# Replacements in a minibinder against a group 1 truncated hemoglobin

The target, a group 1 truncated hemoglobin from Halomonadaceae: MHVHRYATPLLLALWLTGCAAQDATQPSLYTRLGGMSTIDNVVENMLYRVADDPEVVVFFANTNIDHFAEAFATQLCDISDGPCQYDGPPMDRAHQHMGINDAHFNRVVEYLADAMEEEGVPLAEQNELLGRLAPLYEDIMRRQ

The 74-residue starting binder: MSREFSIEKHQRAIRRMRENGSGEEIERYIRALESIAGYLERRARRNGSSSRRLRRLRRALRELLIFLFFLLYF

Structure prediction before any mutation:
Amino acid sequence: MHVHRYATPLLLALWLTGCAAQDATQPSLYTRLGGMSTIDNVVENMLYRVADDPEVVVFFANTNIDHFAEAFATQLCDISDGPCQYDGPPMDRAHQHMGINDAHFNRVVEYLADAMEEEGVPLAEQNELLGRLAPLYEDIMRRQ
Amino acid sequence: MSREFSIEKHQRAIRRMRENGSGEEIERYIRALESIAGYLERRARRNGSSSRRLRRLRRALRELLIFLFFLLYF
Repeated sequence: MHVHRYATPLLLALWLTGCAAQDATQPSLYTRLGGMSTIDNVVENMLYRVADDPEVVVFFANTNIDHFAEAFATQLCDISDGPCQYDGPPMDRAHQHMGINDAHFNRVVEYLADAMEEEGVPLAEQNELLGRLAPLYEDIMRRQ
Repeated sequence: MSREFSIEKHQRAIRRMRENGSGEEIERYIRALESIAGYLERRARRNGSSSRRLRRLRRALRELLIFLFFLLYF
């Protein structure tokens, strides 16, 4: 924890032009994830992982999987600032209909992260997407 | 991982559900697996993508159904 030299003066010539502009013009999270094809593959990968979990998969027994996959991919596209608008039920109503509690939701989120890693999404982008999803989960918990 | 779909894990889970007298849970479990496999098959057809992981999943599901059949009769 006692580190006193993070940036060396040797970078004085480089920081004037490139790094600042690059930070100000970063592409959307949707683009950095790899767009819709990557999102669709991530959802597919997540569903393979759900299928391999006997404790979670039972909550999908009455779910139209095609509809779920499309809706979830659209939601991920929307929340990552992609060209999509999620117009499905609020998160709390969607959870209630499926009967998924908080513990099972957390496992699905874990499978989403694992799916992103397998699909080659860099860790920074994984964490950013999960960070955007987290408030939706907290709002559900605080709902009255 | 793709190799995480372990037939042994699922056989153990089915056995536990059977011992708990939860036939309804086993039925829901099998229905969910078939629904997910169906979706993955339809997607693979639309995309013309590799079905190696899907083929393994469907083989495993078939083996689970055979295992369940023997479990119910023996």

The site is mostly helical. The target offers a nonpolar patch formed by L47, Y48, A51, P54, V57, F60, A61 and I65, bordered by the acidic D40, E44, D52 and D66. The binder lays helix 2 across this patch, reaches target D52 with its N-terminal loop and helix 1, and meets target Y48 with helix 3.

All structures and effects on binding here are computational predictions, not measurements. Each variant is built on the incumbent, the best design so far, and compared with it.

## 1. M1Q+A32D+I36L

The M1Q+A32D+I36L variant is predicted to engage the target far less strongly than the incumbent, and it yields no reliable pose. In the incumbent, binder A32 sits against target V57, F60 and A61, and binder I36 against target L47, A51 and I65, while the binder's M1 is peripheral. A carboxylate forced into that nonpolar patch is the likeliest culprit, though the three replacements are not separated.

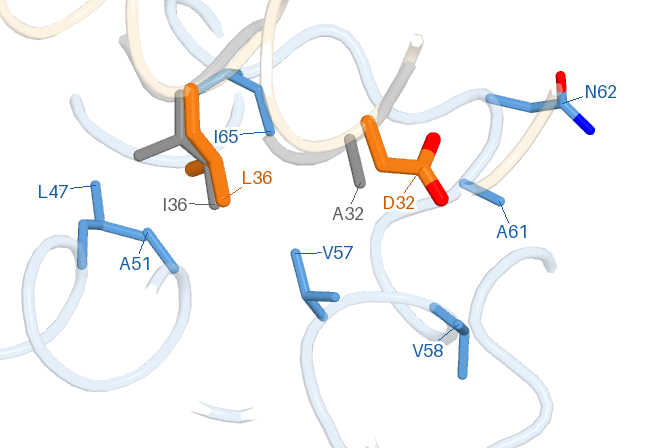
I36L and A32D near target L47, A51, V57, A61 and I65, with old side chains gray, new ones orange and target residues blue. Each close-up shows one of several predicted models, with close polar atoms joined by dashes; some don't hold up in repeat predictions, and the text doesn't count them.

## 2. F5Y

With F5Y, predicted binding is preserved. F5, in the binder's N-terminal loop, rests on target A51 and D52, whereas the tyrosine finds no lasting contact. Backbone hydrogen bonds from binder S6 to target D52 and binder L54 to target Y48 also go, apparently at little cost.

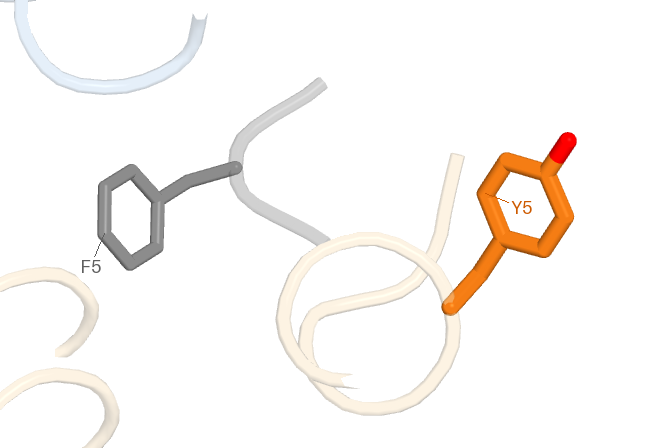
F5Y, with the old binder laid onto the new pose and no target residue near enough to draw.

## 3. F5R+K9R+L54M

The binding outlook for F5R+K9R+L54M is likely neutral. Binder R5 gives up the phenylalanine's packing. On helix 1, R9 reproduces the lysine's salt bridge and backbone hydrogen bond to target D52 and its contact with target P54. On helix 3, M54 packs against target Y48 where the leucine made a backbone hydrogen bond. The incumbent stays.

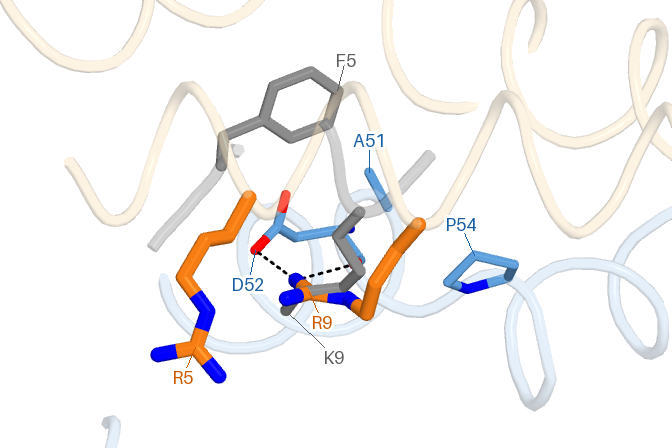
K9R and F5R beside target A51, D52 and P54.

## 4. I14L

I14L, in binder helix 1, is predicted to favor binding. Neither side chain makes sustained contact with the target, so the interface does not explain the gain. Leucine generally suits a helix better than β-branched isoleucine and may steady the binder's fold. This variant becomes the incumbent.

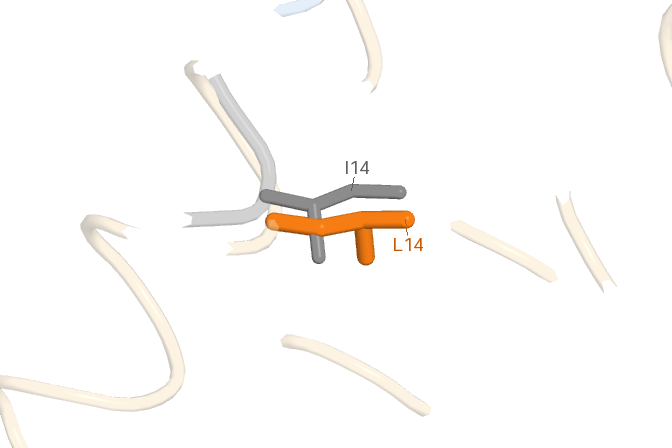
I14L, with no target residue near enough to draw.

## 5. R3Y+I36D

The R3Y+I36D variant is expected to bind much less strongly than the incumbent, and no convincing pose emerges. Binder R3 lies against target R49, an unpromising pairing of like charges. Binder I36, however, covers target L47, A51 and I65, where an aspartate would shed its water without finding a partner. That probably dominates, although R3Y may contribute.

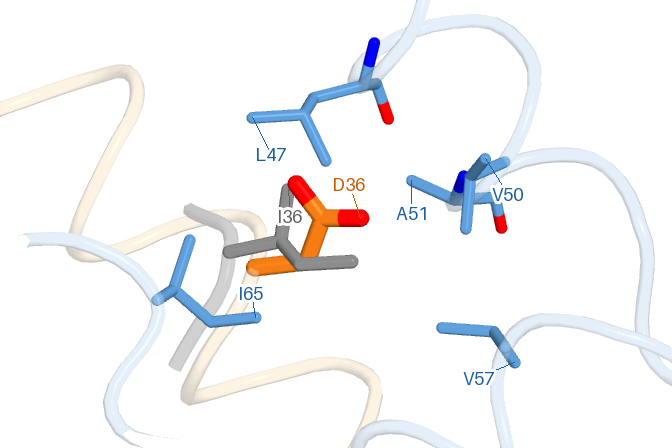
I36D among target L47, V50, A51, V57 and I65.

## 6. F5N

With F5N, predicted binding is diminished. The asparagine loses the packing on target A51 and D52, and binder H10 loses its hydrogen bond to D52, despite new helix 3 contacts with target Y48 and A51. Tyrosine and arginine gave up the same packing without a net penalty, so that loss alone cannot be the explanation. A small polar residue may support the loop less well.

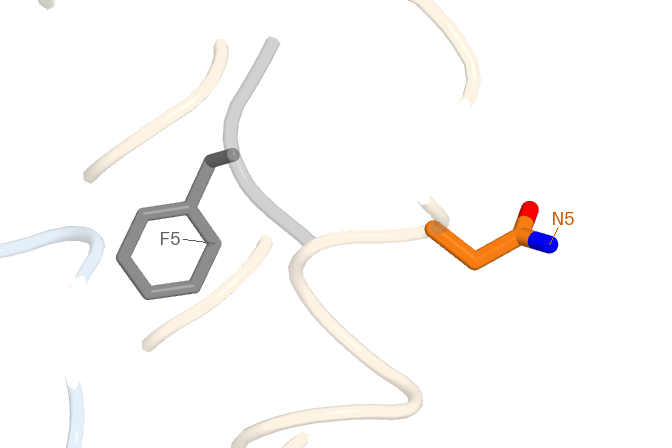
F5N, with the old binder laid onto the new pose and no target residue near enough to draw.

## 7. E25Q+Y29H+N47K

The outlook for E25Q+Y29H+N47K is likely positive for binding. All three lie in binder helix 2. K47 forms a salt bridge to target E44, where the asparagine had no stable contact. H29 keeps the tyrosine's contacts with target P54 and V58 but not V57, and position 25 stays off the interface. Binder H10 loses its hydrogen bond to target D52.

Added positive charge plausibly suits this acidic site, but no single replacement can take the credit. All three pass into the new incumbent.

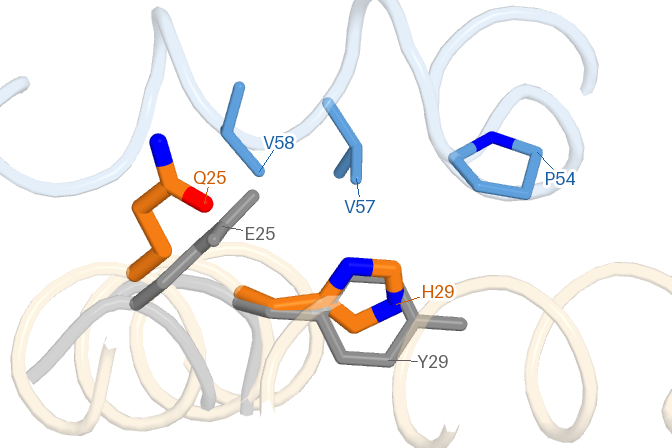
Y29H and E25Q, with target P54, V57 and V58.

## 8. E4M+A32G+Y39L

E4M+A32G+Y39L has a neutral predicted influence on binding. Binder M4 only grazes the target, as the glutamate did, and G32 just brushes target V57, F60 and A61, where alanine packed. Binder L39 retains target I65, D66 and A69 but no longer reaches L47. New contacts from the N-terminal loop to target Y48 and D52 may offset these losses. The incumbent stays.

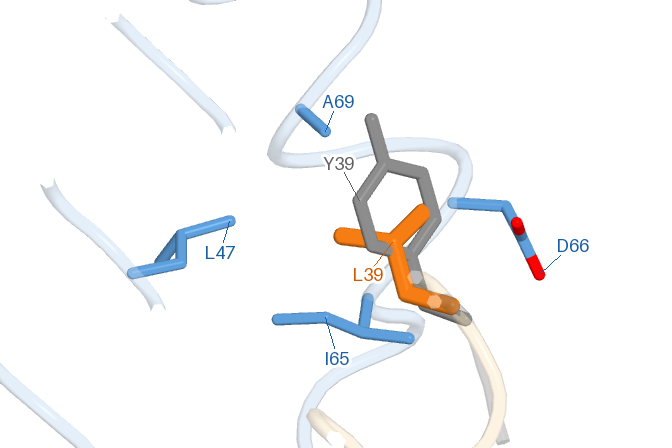
Y39L against target L47, I65, D66 and A69.

## 9. R3K

The R3K variant is predicted to engage the target as strongly as the incumbent. This loop position keeps its charge, and neither residue holds a persistent contact with the target, so little changes.

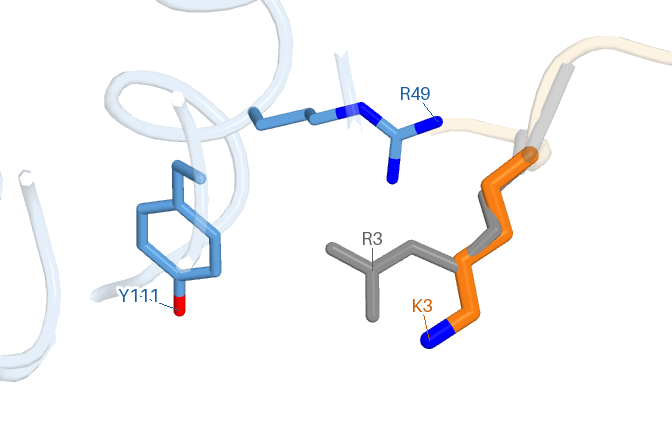
R3K near target R49 and Y111.

## 10. K9R

K9R leaves computed binding intact. The arginine keeps the salt bridge to target D52 and the packing on target P54, though not the hydrogen bond to the D52 backbone. Either long, basic side chain seems to serve, and the incumbent keeps its lysine.

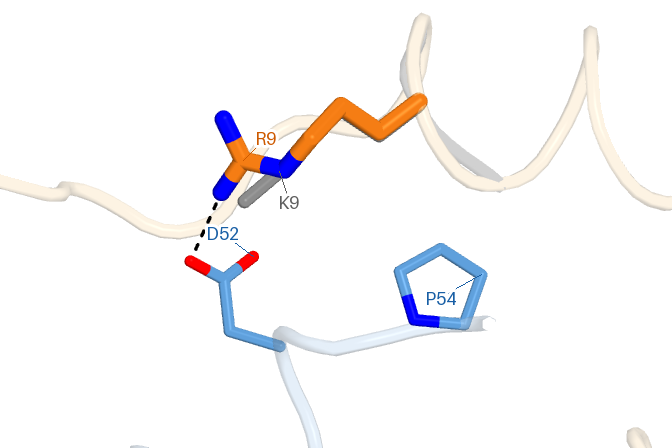
K9R beside target D52 and P54.

## 11. F5I+K9R+Y39F

For F5I+K9R+Y39F, the binding outlook is likely negative. Binder I5 touches target D52 but loses A51, while binder F39 keeps the tyrosine's partners. Binder R9 adds a salt bridge to target D53 but also approaches target R107, a like charge. Since K9R alone was neutral, suspicion falls on the other two.

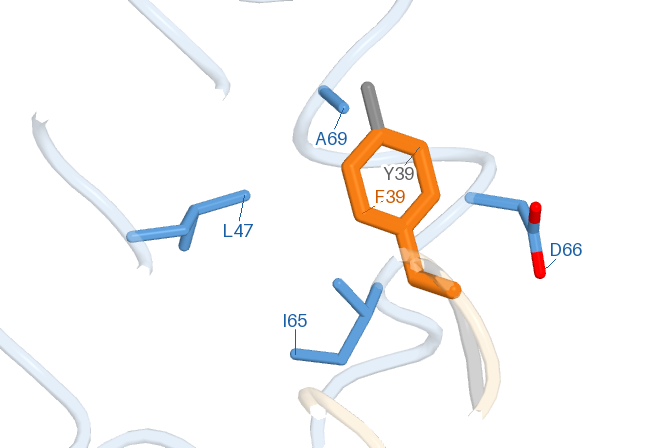
Y39F against target L47, I65, D66 and A69.

## 12. A13L+R31I+R43A

A13L+R31I+R43A is predicted to disfavor binding strongly. Binder L13 still rests on target P54, but I31 exchanges hydrogen bonds to the target's A61 backbone and N62 for simple packing on A61. Binder R43 lay along target D40 and E44, with a hydrogen bond to N41 and a salt bridge to E44; alanine scarcely reaches E44.

A new hydrogen bond from binder K47 to target N41 does not rescue the variant. Losing R43 is an attractive explanation, but it is not tested alone.

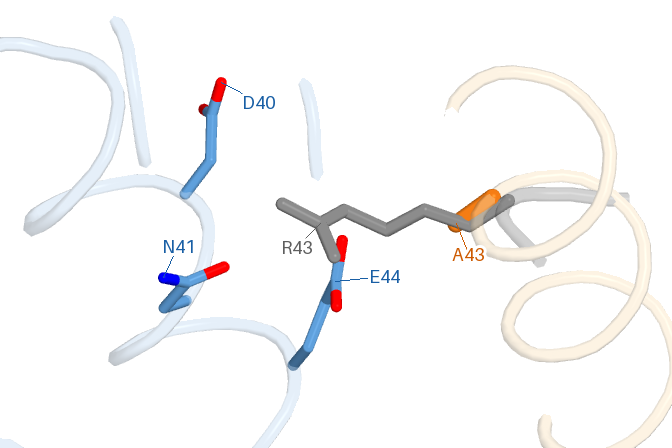
R43A opposite target D40, N41 and E44.

## 13. F5I+Y39F

The F5I+Y39F variant is expected to bind less strongly than the incumbent. This is variant 11 without K9R, so the arginine is not needed for the decline. Binder I5 again loses target A51, and F39 again keeps target L47, I65, D66 and A69. Either the branched residue in the loop or the missing hydroxyl could be responsible.

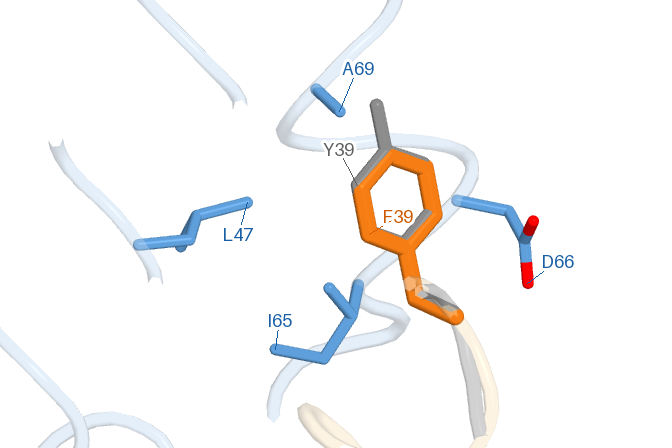
Y39F beside target L47, I65, D66 and A69.

## 14. S2Y+R42F

With S2Y+R42F, modelled binding falls. Binder Y2 gains only a glancing contact with target E118. On helix 2, F42 abandons the arginine's salt bridge to target D66 and puts nothing in its place, which is the more probable cause.

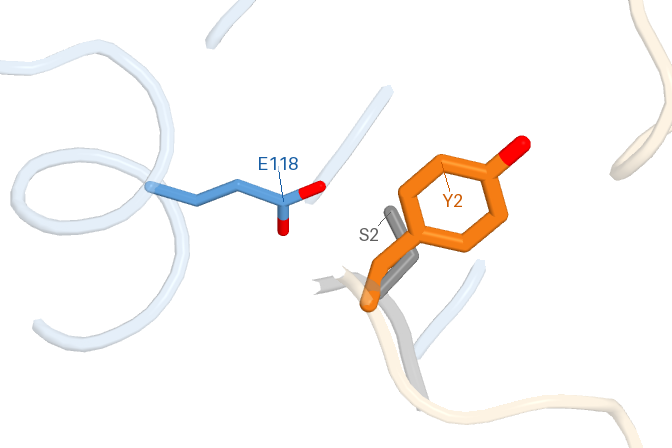
S2Y near target E118.

## 15. R28K+I36V+L54A

The binding forecast for R28K+I36V+L54A is likely negative. Each position keeps its partners: binder K28 on target A61, V36 on target L47, A51 and I65, and A54 bonded through the backbone to target Y48. The contacts therefore do not account for the decline, though the smaller side chains may fill space less completely.

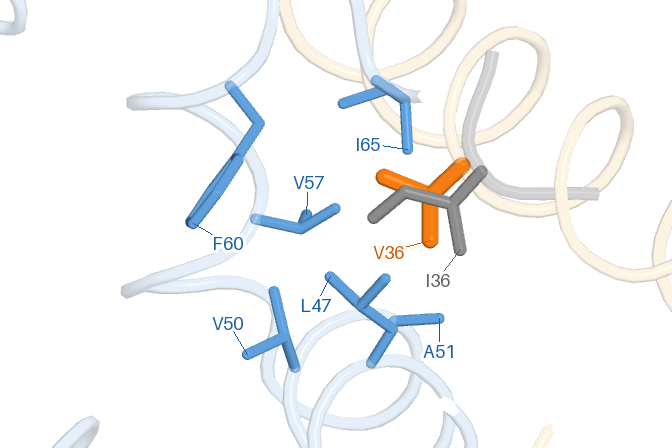
I36V among target L47, V50, A51, V57, F60 and I65.

## 16. R31T

R31T is predicted to make no real difference to binding. The threonine loses the hydrogen bonds to the target's A61 backbone and N62, and only skims A61. Those bonds appear dispensable, which suggests that their loss was not the main trouble in variant 12.

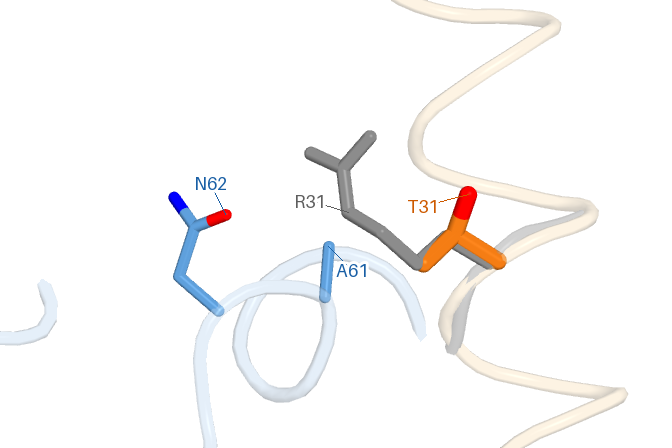
R31T beside target A61 and N62.

## 17. Y39L

The Y39L variant is expected to engage the target about as strongly as the incumbent. As in variant 8, leucine keeps target I65, D66 and A69 but loses L47. Binder R43 lets go of target D40 and N41, while the N-terminal loop gains contacts with target Y48 and D52. Position 39 apparently needs neither ring nor hydroxyl, which points tentatively to F5I in variants 11 and 13.

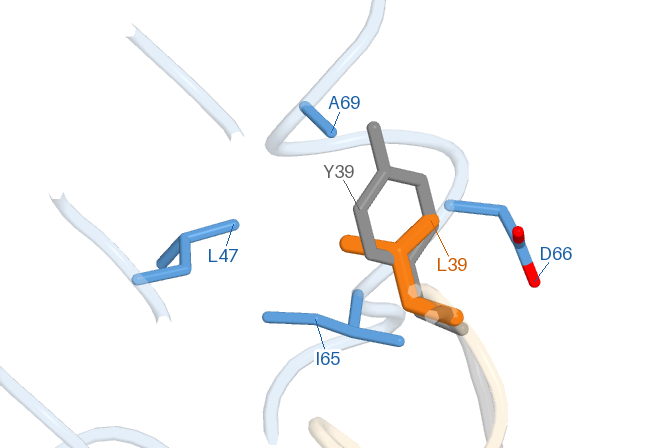
Y39L with target L47, I65, D66 and A69.

## 18. K9R+R53Y

With K9R+R53Y, predicted binding is enhanced. Binder R53, on helix 3, lay on target Y48 and formed a salt bridge to target E118, but sat close to the like-charged R49. The tyrosine gives up both charge interactions, packs along target E44, N45 and Y48, and hydrogen bonds to N45. Binder R9 keeps the backbone hydrogen bond to target D52 but loses the salt bridge. The N-terminal loop gains contacts with target Y48, while helix 2 sheds some nonpolar packing.

K9R alone was neutral on this incumbent, so R53Y probably drives the gain. Both replacements are kept.

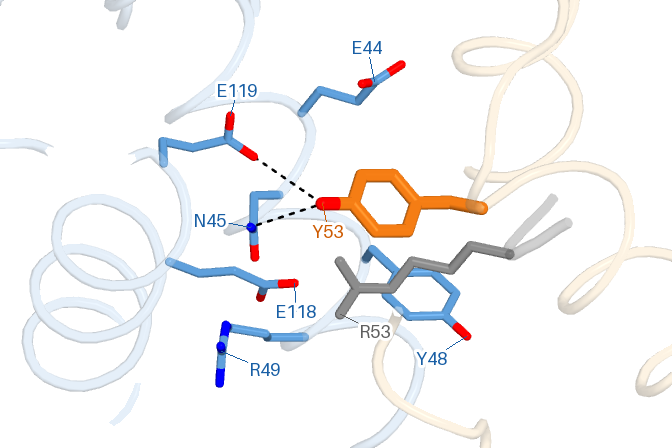
R53Y among target E44, N45, Y48, R49, E118 and E119.

## The final design and what the target wants

Variant 18 is the best overall, combining K9R+I14L+E25Q+Y29H+N47K+R53Y. Its interface is confidently modelled, and it is predicted to bind far better than the starting design.

Final sequence: MSREFSIERHQRALRRMRENGSGEQIERHIRALESIAGYLERRARRKGSSSRYLRRLRRALRELLIFLFFLLYF

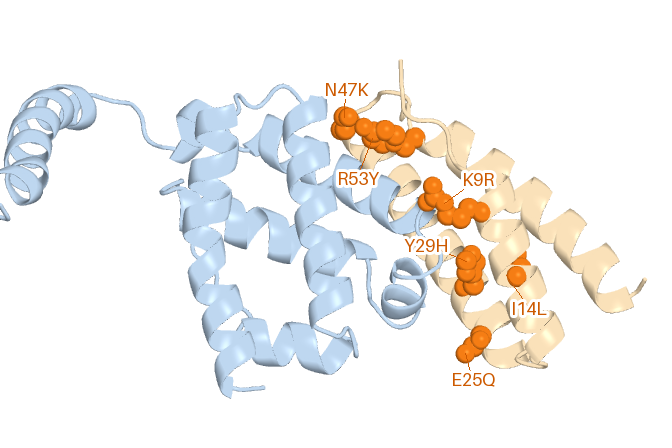
The whole final complex, with the target pale blue, the binder pale orange and side chains that differ from the start as orange spheres.

The predictions favor a nonpolar center on binder helix 2: a small residue at 32 against target V57 and A61, isoleucine at 36 against target A51 and I65, and tyrosine or leucine at 39. Both variants with aspartate at 32 or 36 fared very poorly, though each carried other replacements.

Around that center, they favor basic residues facing the target's acids: lysine or arginine at binder position 9 by target D52, R42 opposite target D66, and R43 opposite target E44. Variants removing R42 or R43 lost ground, again alongside other changes. Binder K47 arrived in a favorable set, although its salt bridge is not among the final contacts. Near target R49, tyrosine at binder position 53 appears preferable to arginine, offering a ring for target Y48 and a hydrogen bond for N45.

Binder position 5 accepts phenylalanine or tyrosine, but asparagine and probably isoleucine are best avoided. Positions 3 and 31 tolerate the single replacements tried, and leucine is preferred at 14 even without touching the target.